# Substitutions in a nanobody against an Aspergillus TUDOR domain protein

The starting design is a 125-residue nanobody (VHH) modelled against the hypervirulence associated protein TUDOR domain-containing protein of Aspergillus, or possibly one domain of it.

Starting design: EVQLLESGGGEVQPGGSLRLSCAASGFTVSSNVMSWYRQAPGKQREWVSTIFHGGKTFYAESVKGRFTISRDNAKNTLYLQMSSLRAEDTAVYYCAKIELTRGPSGRYSISDAYWGQGTLVTVKP

Target: MTESQIPDSIVREGGTRPYVTPYLDKPKFHVGDQVYVVGPDGNLEGVFLVASVLAPDSCTLSDEYGNPAKGGTAIKVESLVAA

Co-folded model of the target and the binder:
Amino acid sequence: MTESQIPDSIVREGGTRPYVTPYLDKPKFHVGDQVYVVGPDGNLEGVFLVASVLAPDSCTLSDEYGNPAKGGTAIKVESLVAA
Amino acid sequence: EVQLLESGGGEVQPGGSLRLSCAASGFTVSSNVMSWYRQAPGKQREWVSTIFHGGKTFYAESVKGRFTISRDNAKNTLYLQMSSLRAEDTAVYYCAKIELTRGPSGRYSISDAYWGQGTLVTVKP
């Protein structure tokens, strides 16, 4: 999963229609997004803010005051849902 | 008034499939956090799966890869497609509309739920 955000959307004139290929791999969350964390028992905790994005699949969280949440640990995006 | 009516339970052979349905009234399924829970004889009720407002889905580890939660907005109905069924999947399955409450710290958590009456799934040995 490297470098591909949007394939170049090539608009060609003179006989071919343009094609736009959707993104296949991009970050799900951005710094400042509000999220819940869904636990292994289906309980959820929140609201937290995304504090940093470490990779497309992981981030750190903060509380509403900017203090680290979950001890500042990296949280997998698969455990997060937008609030 | 919120009402949830489960159906689709029954007996099935190991390795078989079933689709459970939960017809909802009094609210819009797609605008709410909806879950499936199950309770086997002699066990505590356990979480199976949740679908959130935006459609993101979550599964208990024991069912991941075998069960799929979905919804049909036109029919206002929640589904659980179960496949590769095993004896340990035998339980009464409950549809739930999840309620969130903001706690004293300003955090939201599940505080309660509206439940259906359940539908029995039996996987024969």
């Amino acid at each position: 999963m490297t470098e591909s955000q949007i394939p170049d959307s090539i608009v060609r004139e003179g006989g071919t229609r343009p094609y736009v290929t959707p993104y296949l791999d991009k970050p799900k969350f951005h710094v400042g997004d509000q999220v819940y964390v869904v636990g292994p028992d289906g309980n959820l905790e929140g609201v937290f803010l995304v504090a940093s994005v470490l990779a497309p699949d992981s981030c750190t969280l903060s509380d509403e005051y900017g203090n680290p949440a979950k001890g500042g640990t990296a949280i997998k995006v698969e455990s997060l849902v937008a609030a | 008034e919120v009402q949830l009516l489960e159906s689709g339970g029954g007996e099935v052979q190991p390795g078989g499939s079933l689709r459970l349905s939960c017809a909802a009234s009094g609210f819009t399924v797609s605008s709410n956090v909806m879950s499936w829970y199950r309770q086997a004889p002699g066990k505590q009720r356990e979480w199976v799966s949740t679908i959130f407002h935006g459609g993101k889905t979550f599964y208990a580890e024991s069912v991941k890869g075998r069960f799929t939660i979905s919804r049909d907005n036109a029919k206002n109905t929640l589904y659980l497609q179960m496949s590769s069924l095993r004896a340990e999947d035998t339980a009464v399955y409950y549809c739930a509309k999840i309620e969130l409450t903001r706690g004293p710290s300003g955090r939201y958590s599940i505080s309660d739920a509206y439940w259906g009456q359940g539908t029995l799934v039996t996987v024969k040995p």

Numbering runs sequentially along each chain, not by an antibody scheme. The binder's CDR2 rests on target Val38, Leu44 and Val81 and hydrogen bonds to the nearby backbone. CDR3 lies along target Tyr36 and the stretch from Leu44 to Phe48, while framework Trp47 covers target Pro40, Asp41 and Gly42.

All structures and binding outcomes here come from computation, not measurement. Each mutant is made from, and compared with, the best design so far, called the template.

## 1. Phe58 to Val

Binder Phe58, in CDR2, lies against target Val38, Ser79 and Val81. What happens when it becomes valine?

The substitution is computed to be unfavorable. No reliable pose emerges, but valine is probably too short to span the patch the ring covers.

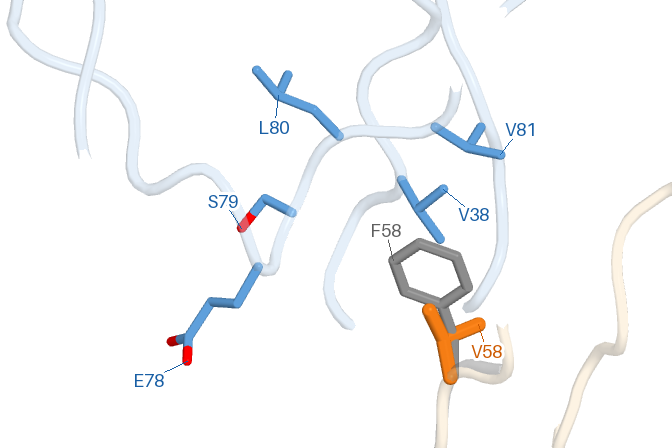
Phe58 to Val is overlaid on the template's pose, with the old side chain gray, the new one orange, and target residues including Val38, Ser79 and Val81 blue. Each close-up shows one of several predicted models, with close polar atoms joined by dashes; only those that persist from model to model count as bonds in the text.

## 2. Val33 to Ile

In CDR1, binder Val33 makes no steady target contact. How does isoleucine compare?

It is computed to be favorable, and Ile33 enters the template. The longer side chain just grazes target Leu44, so it may fill a little space beside that hydrophobic residue.

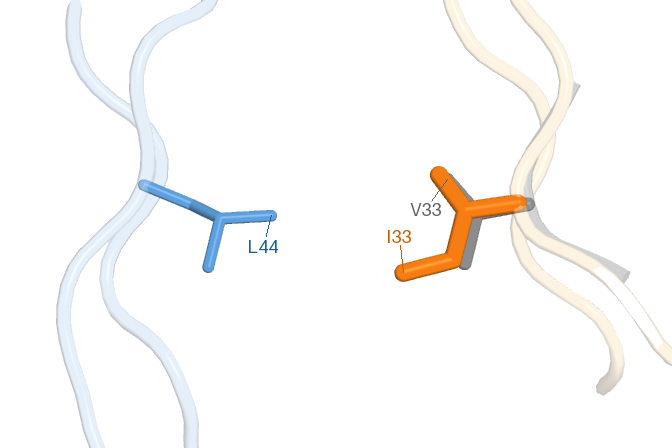
Val33 to Ile is shown beside target Leu44.

## 3. Tyr108 to Trp

Binder Tyr108, in CDR3, leans on target Tyr36 and shares a backbone-to-backbone hydrogen bond with Gly46. What does tryptophan do here?

The larger ring is computed to be unfavorable. It keeps both interactions and adds packing against target Gly46 and Val47, but binder Arg107 loses target Phe48. The extra bulk may displace its neighbor.

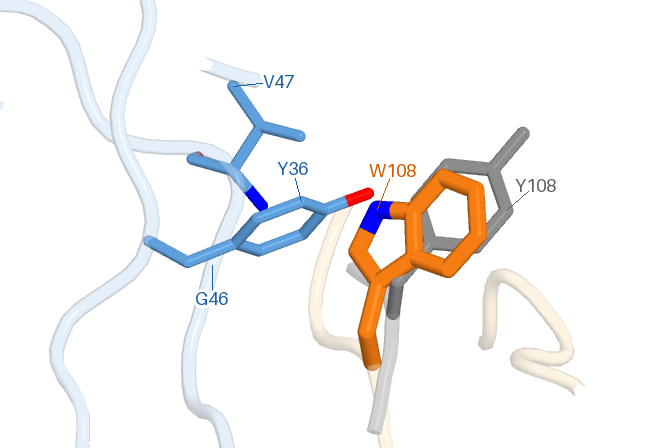
Tyr108 to Trp appears with target Tyr36, Gly46 and Val47.

## 4. Ile110 to Arg

Binder Ile110, in CDR3, contacts target Asn43 and Leu44. How does arginine fare in its place?

Arginine is computed to be unfavorable, and the mutant's pose is uncertain. A long, charged side chain may be hard to accommodate beside target Leu44.

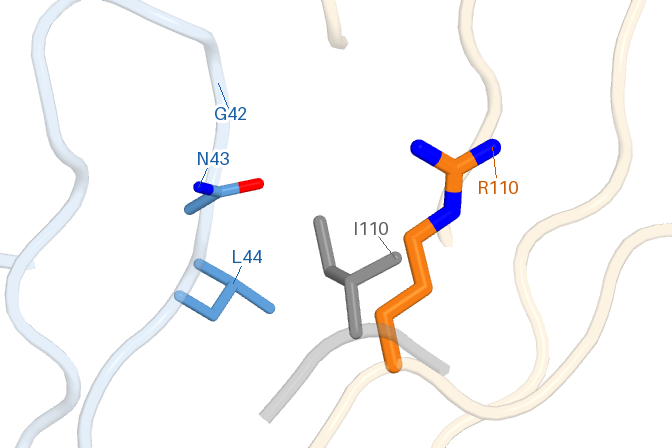
Ile110 to Arg is drawn with target Gly42, Asn43 and Leu44.

## 5. Phe52 to Met

Binder Phe52, in CDR2, sits against target Val38, Leu44 and Val81. What follows from a change to methionine?

This is computed to be strongly unfavorable. With no dependable pose, the contacts cannot say why. Methionine is also hydrophobic, so the ring's flat, rigid shape is likely what matters.

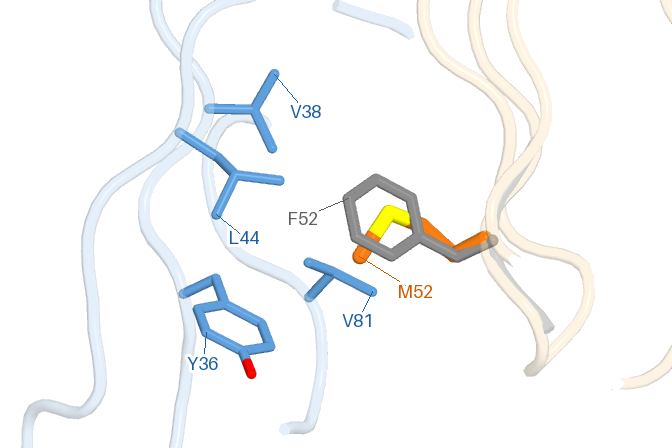
Phe52 to Met is overlaid on the template's pose near target Tyr36, Val38, Leu44 and Val81.

## 6. Arg107 to Gly

Binder Arg107, in CDR3, stretches across target Glu45, Gly46 and Phe48. What is the effect of removing its side chain?

Removal is computed to be unfavorable. Glycine only brushes target Gly46, and the lost packing is the likely cost, perhaps along with a looser loop.

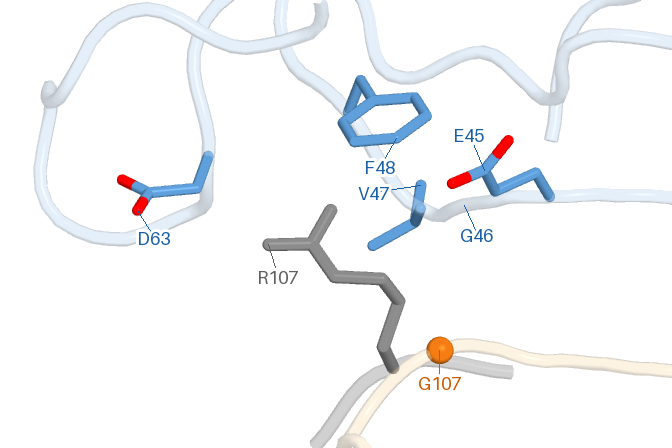
Arg107 to Gly is shown with target Glu45 through Phe48 and Asp63.

## 7. His53 to Pro

Binder His53, in CDR2, has no lasting contact with the target. Does proline make a difference?

The change is computed to be favorable, and Pro53 is carried forward. It has no steady contact either, so contacts do not explain the result. Proline restricts the backbone and might steady the loop carrying binder Phe52.

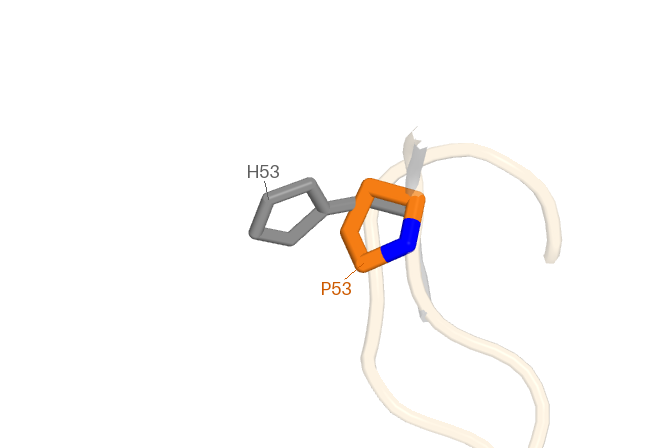
His53 to Pro is shown with the old binder overlaid on the new pose and no target residue close enough to draw.

## 8. Arg107 to Tyr

Binder Arg107 still meets target Glu45, Gly46 and Phe48. How does a neutral aromatic side chain compare?

Tyrosine is computed to be favorable and joins the template. It keeps those partners and also reaches target Val47. A flat ring plausibly suits the surface around Gly46, which has no side chain in the way, and a positive charge near Glu45 appears dispensable.

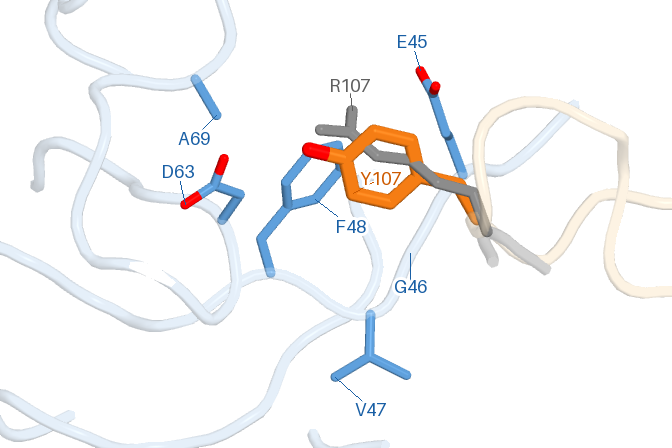
Arg107 to Tyr appears with target Glu45 through Phe48, Asp63 and Ala69.

## 9. Lys56 to Asn and Phe58 to Leu

In CDR2, binder Lys56 hydrogen bonds to the backbone of target Val77 and Leu80 and touches Val81. Binder Phe58 covers target Val38, Ser79 and Val81. What happens when they become asparagine and leucine, respectively?

Together they are computed to be strongly unfavorable. Asn56 touches target Val81 without the hydrogen bonds, and Leu58 reaches only Val38. Binder Phe52, Leu100 and Tyr108 also lose packing against target Val38, Leu44 and Gly46, respectively. This suggests a wider loosening of the interface, though neither substitution can be blamed alone.

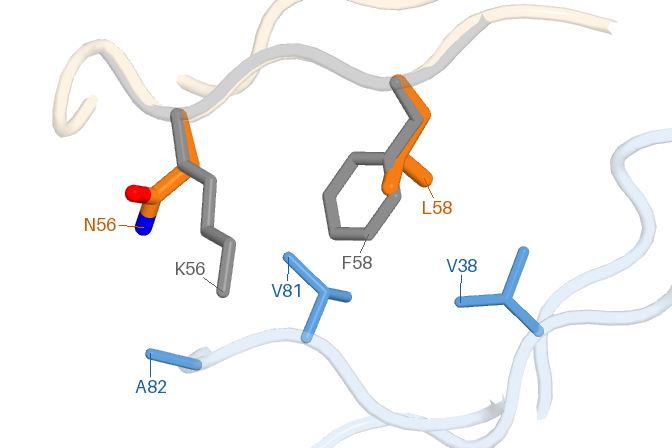
Lys56 to Asn and Phe58 to Leu are shown near target Val38, Val81 and Ala82, with the old binder overlaid on the new pose.

## 10. Phe58 to Arg

The template retains Phe58 over target Val38, Ser79 and Val81. What if arginine takes that place?

The result is computed to be strongly unfavorable, with no trustworthy pose. Burying a charge against valines is probably costly, and the variants at this position are all consistent with a preference for a broad, nonpolar ring.

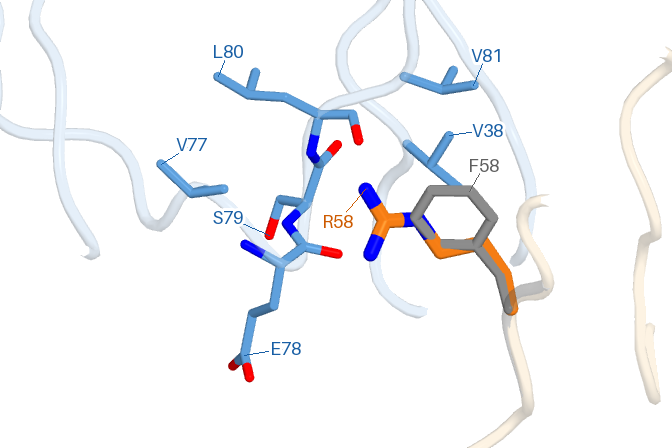
Phe58 to Arg is overlaid on the template's pose beside target Val38 and Val77 through Val81.

## 11. Tyr107 to Lys

Binder Tyr107 lies along target Glu45, Gly46, Val47 and Phe48. How does lysine fare there?

Lysine is computed to be unfavorable. It makes only glancing contact with target Gly46, and binder Ile110 loses target Asn43. Any attraction to Glu45 seemingly cannot replace the packing offered by a flat group, which tyrosine and arginine both have.

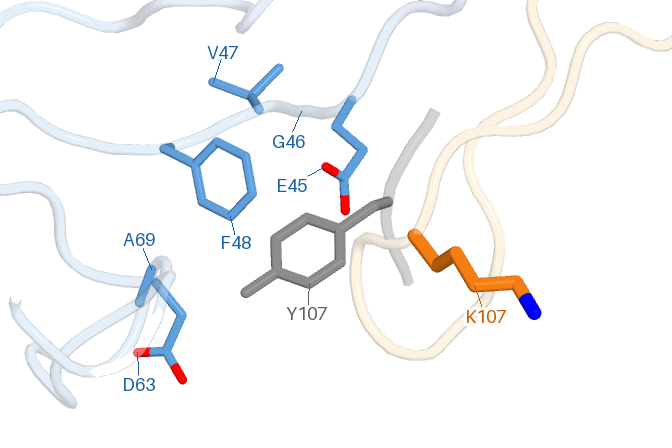
Tyr107 to Lys is drawn with target Glu45 through Phe48, Asp63 and Ala69.

## 12. Tyr107 to Gln

With binder Tyr107 still spanning target Glu45 through Phe48, what does glutamine change?

This mutant is computed to be unfavorable. Gln107 contacts target Gly46 and hydrogen bonds to the backbone of Val47, a residue that binder Tyr108 now touches too. These gains apparently do not repay the lost coverage of target Glu45 and Phe48.

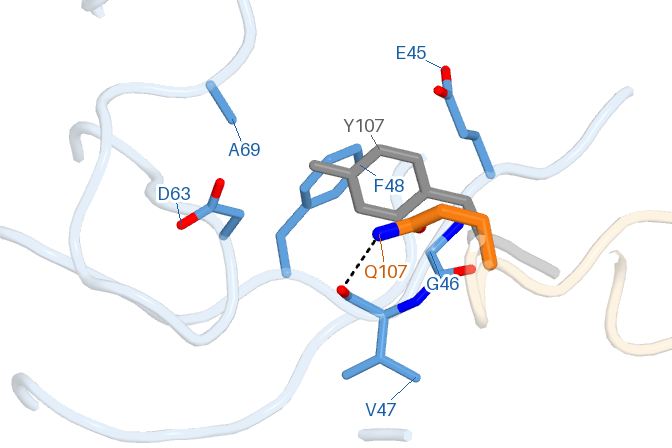
Tyr107 to Gln is shown with target Glu45 through Phe48, Asp63 and Ala69.

## 13. Leu100 to Tyr

Binder Leu100, in CDR3, nestles against target Tyr36 and Leu44. What comes of placing tyrosine here?

The substitution is computed to be strongly unfavorable. Tyr100 hydrogen bonds to the backbone of target Gly42 and contacts Asn43 and Leu44, but leaves Tyr36. Binder Tyr107 loses target Gly46 and Phe48, and binder Lys56 loses target Val81. The larger side chain may push the binder out of position.

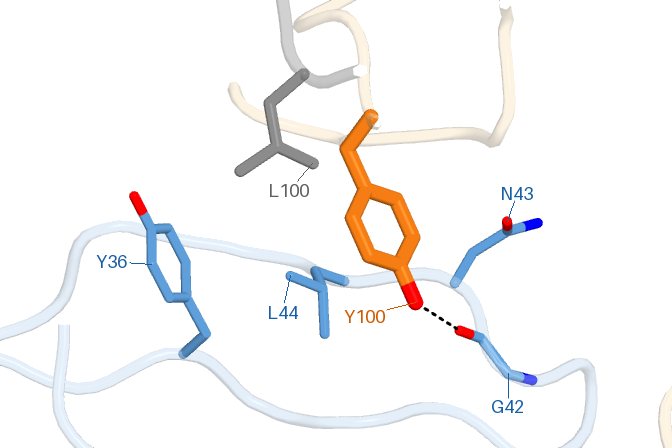
Leu100 to Tyr appears with target Tyr36, Gly42, Asn43 and Leu44.

## 14. Ser109 to Tyr

Binder Ser109, in CDR3, only skims target Leu44. How does tyrosine compare?

It is computed to be strongly unfavorable. The contact with Leu44 remains marginal and does not explain the drop. Perhaps the loop cannot house a ring here without changing shape.

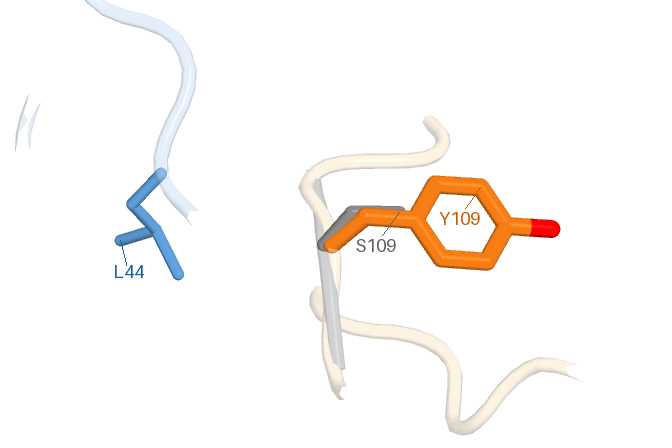
Ser109 to Tyr is drawn beside target Leu44.

## 15. Ile110 to Asn

Binder Ile110 rests on target Asn43 and Leu44. What does a polar side chain of similar size do?

Asparagine is computed to be about neutral, and the template keeps Ile110. Asn110 retains both partners and hydrogen bonds to the backbone of target Gly42 and Leu44. Binder Ile33 gains packing against target Leu44, while binder Tyr108 loses it against Gly46. The new bonds may just offset the cost of stripping water from the amide.

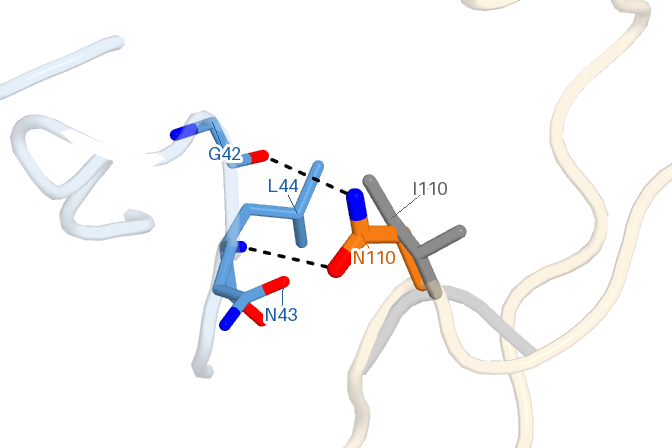
Ile110 to Asn is shown with target Gly42, Asn43 and Leu44.

## 16. Lys56 to Leu

Binder Lys56 touches target Val81 and hydrogen bonds to the backbone of Val77 and Leu80. What happens with leucine?

The exchange is computed to be strongly unfavorable. Leucine keeps the Val81 contact, but its side chain cannot donate hydrogen bonds. Asparagine also lacks these bonds in mutant 9, so the site probably needs both lysine's reach and its amino group.

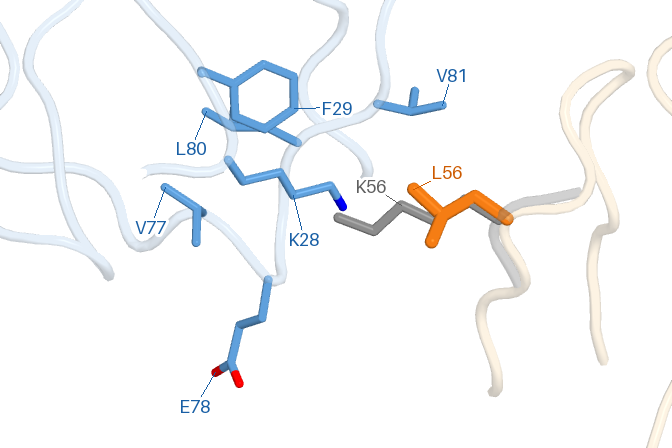
Lys56 to Leu appears with target residues including Phe29, Val77, Leu80 and Val81.

## 17. Thr101 to Gly and Ser109 to Thr

In CDR3, binder Thr101 has no steady target contact, and binder Ser109 just reaches target Leu44. How do glycine and threonine, respectively, fare together?

The pair is computed to be favorable, and both are kept. Thr109 hydrogen bonds to the backbone of target Leu44, Gly101 makes no steady contact, and binder Ile110 loses target Asn43. The new bond may help, or glycine may ease the loop's turn, but neither substitution is tested alone.

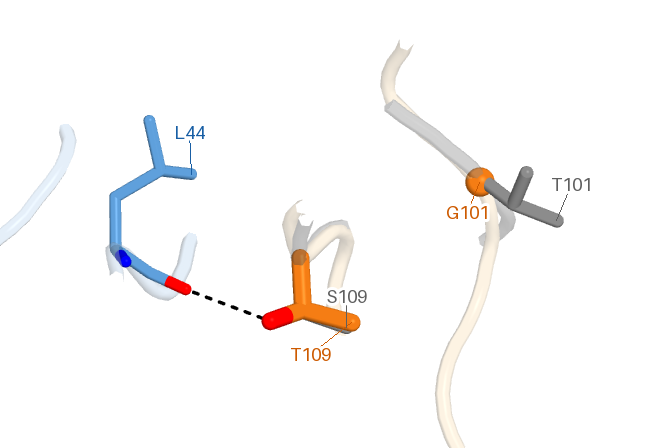
Thr101 to Gly and Ser109 to Thr are shown with target Leu44.

## What this target wants from a binder

Mutant 17 ranks best overall. It carries Ile33, Pro53, Gly101, Tyr107 and Thr109, has a confidently predicted interface, and is computed to be far more favorable than the start.

Final design: EVQLLESGGGEVQPGGSLRLSCAASGFTVSSNIMSWYRQAPGKQREWVSTIFPGGKTFYAESVKGRFTISRDNAKNTLYLQMSSLRAEDTAVYYCAKIELGRGPSGYYTISDAYWGQGTLVTVKP

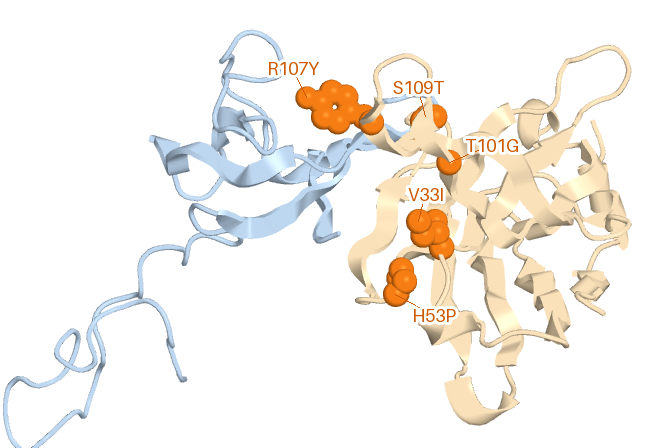
The final complex shows the target in pale blue and the binder in pale orange, with side chains that differ from the start as orange spheres.

The predictions favor aromatic rings at binder positions 52 and 58 over target Val38 and Val81, with Lys56 reaching the backbone of target Val77 and Leu80. In CDR3, they favor leucine at 100 against target Tyr36 and Leu44, tyrosine at 107 across target Glu45, Gly46 and Phe48, and tyrosine at 108, whose backbone pairs with Gly46. Binder position 109 appears to need a small side chain, while 110 accepts isoleucine or asparagine. Binder Ile33 and Pro53 are favored despite little or no contact, and Trp47 stays in the interface but is never varied.

The same predictions argue against shrinking the CDR2 rings, shortening Lys56, placing arginine at 58 or 110, giving up the flat side chain at 107, or adding bulk at 100, 108 or 109. They also discourage trading broad existing packing for a new hydrogen bond.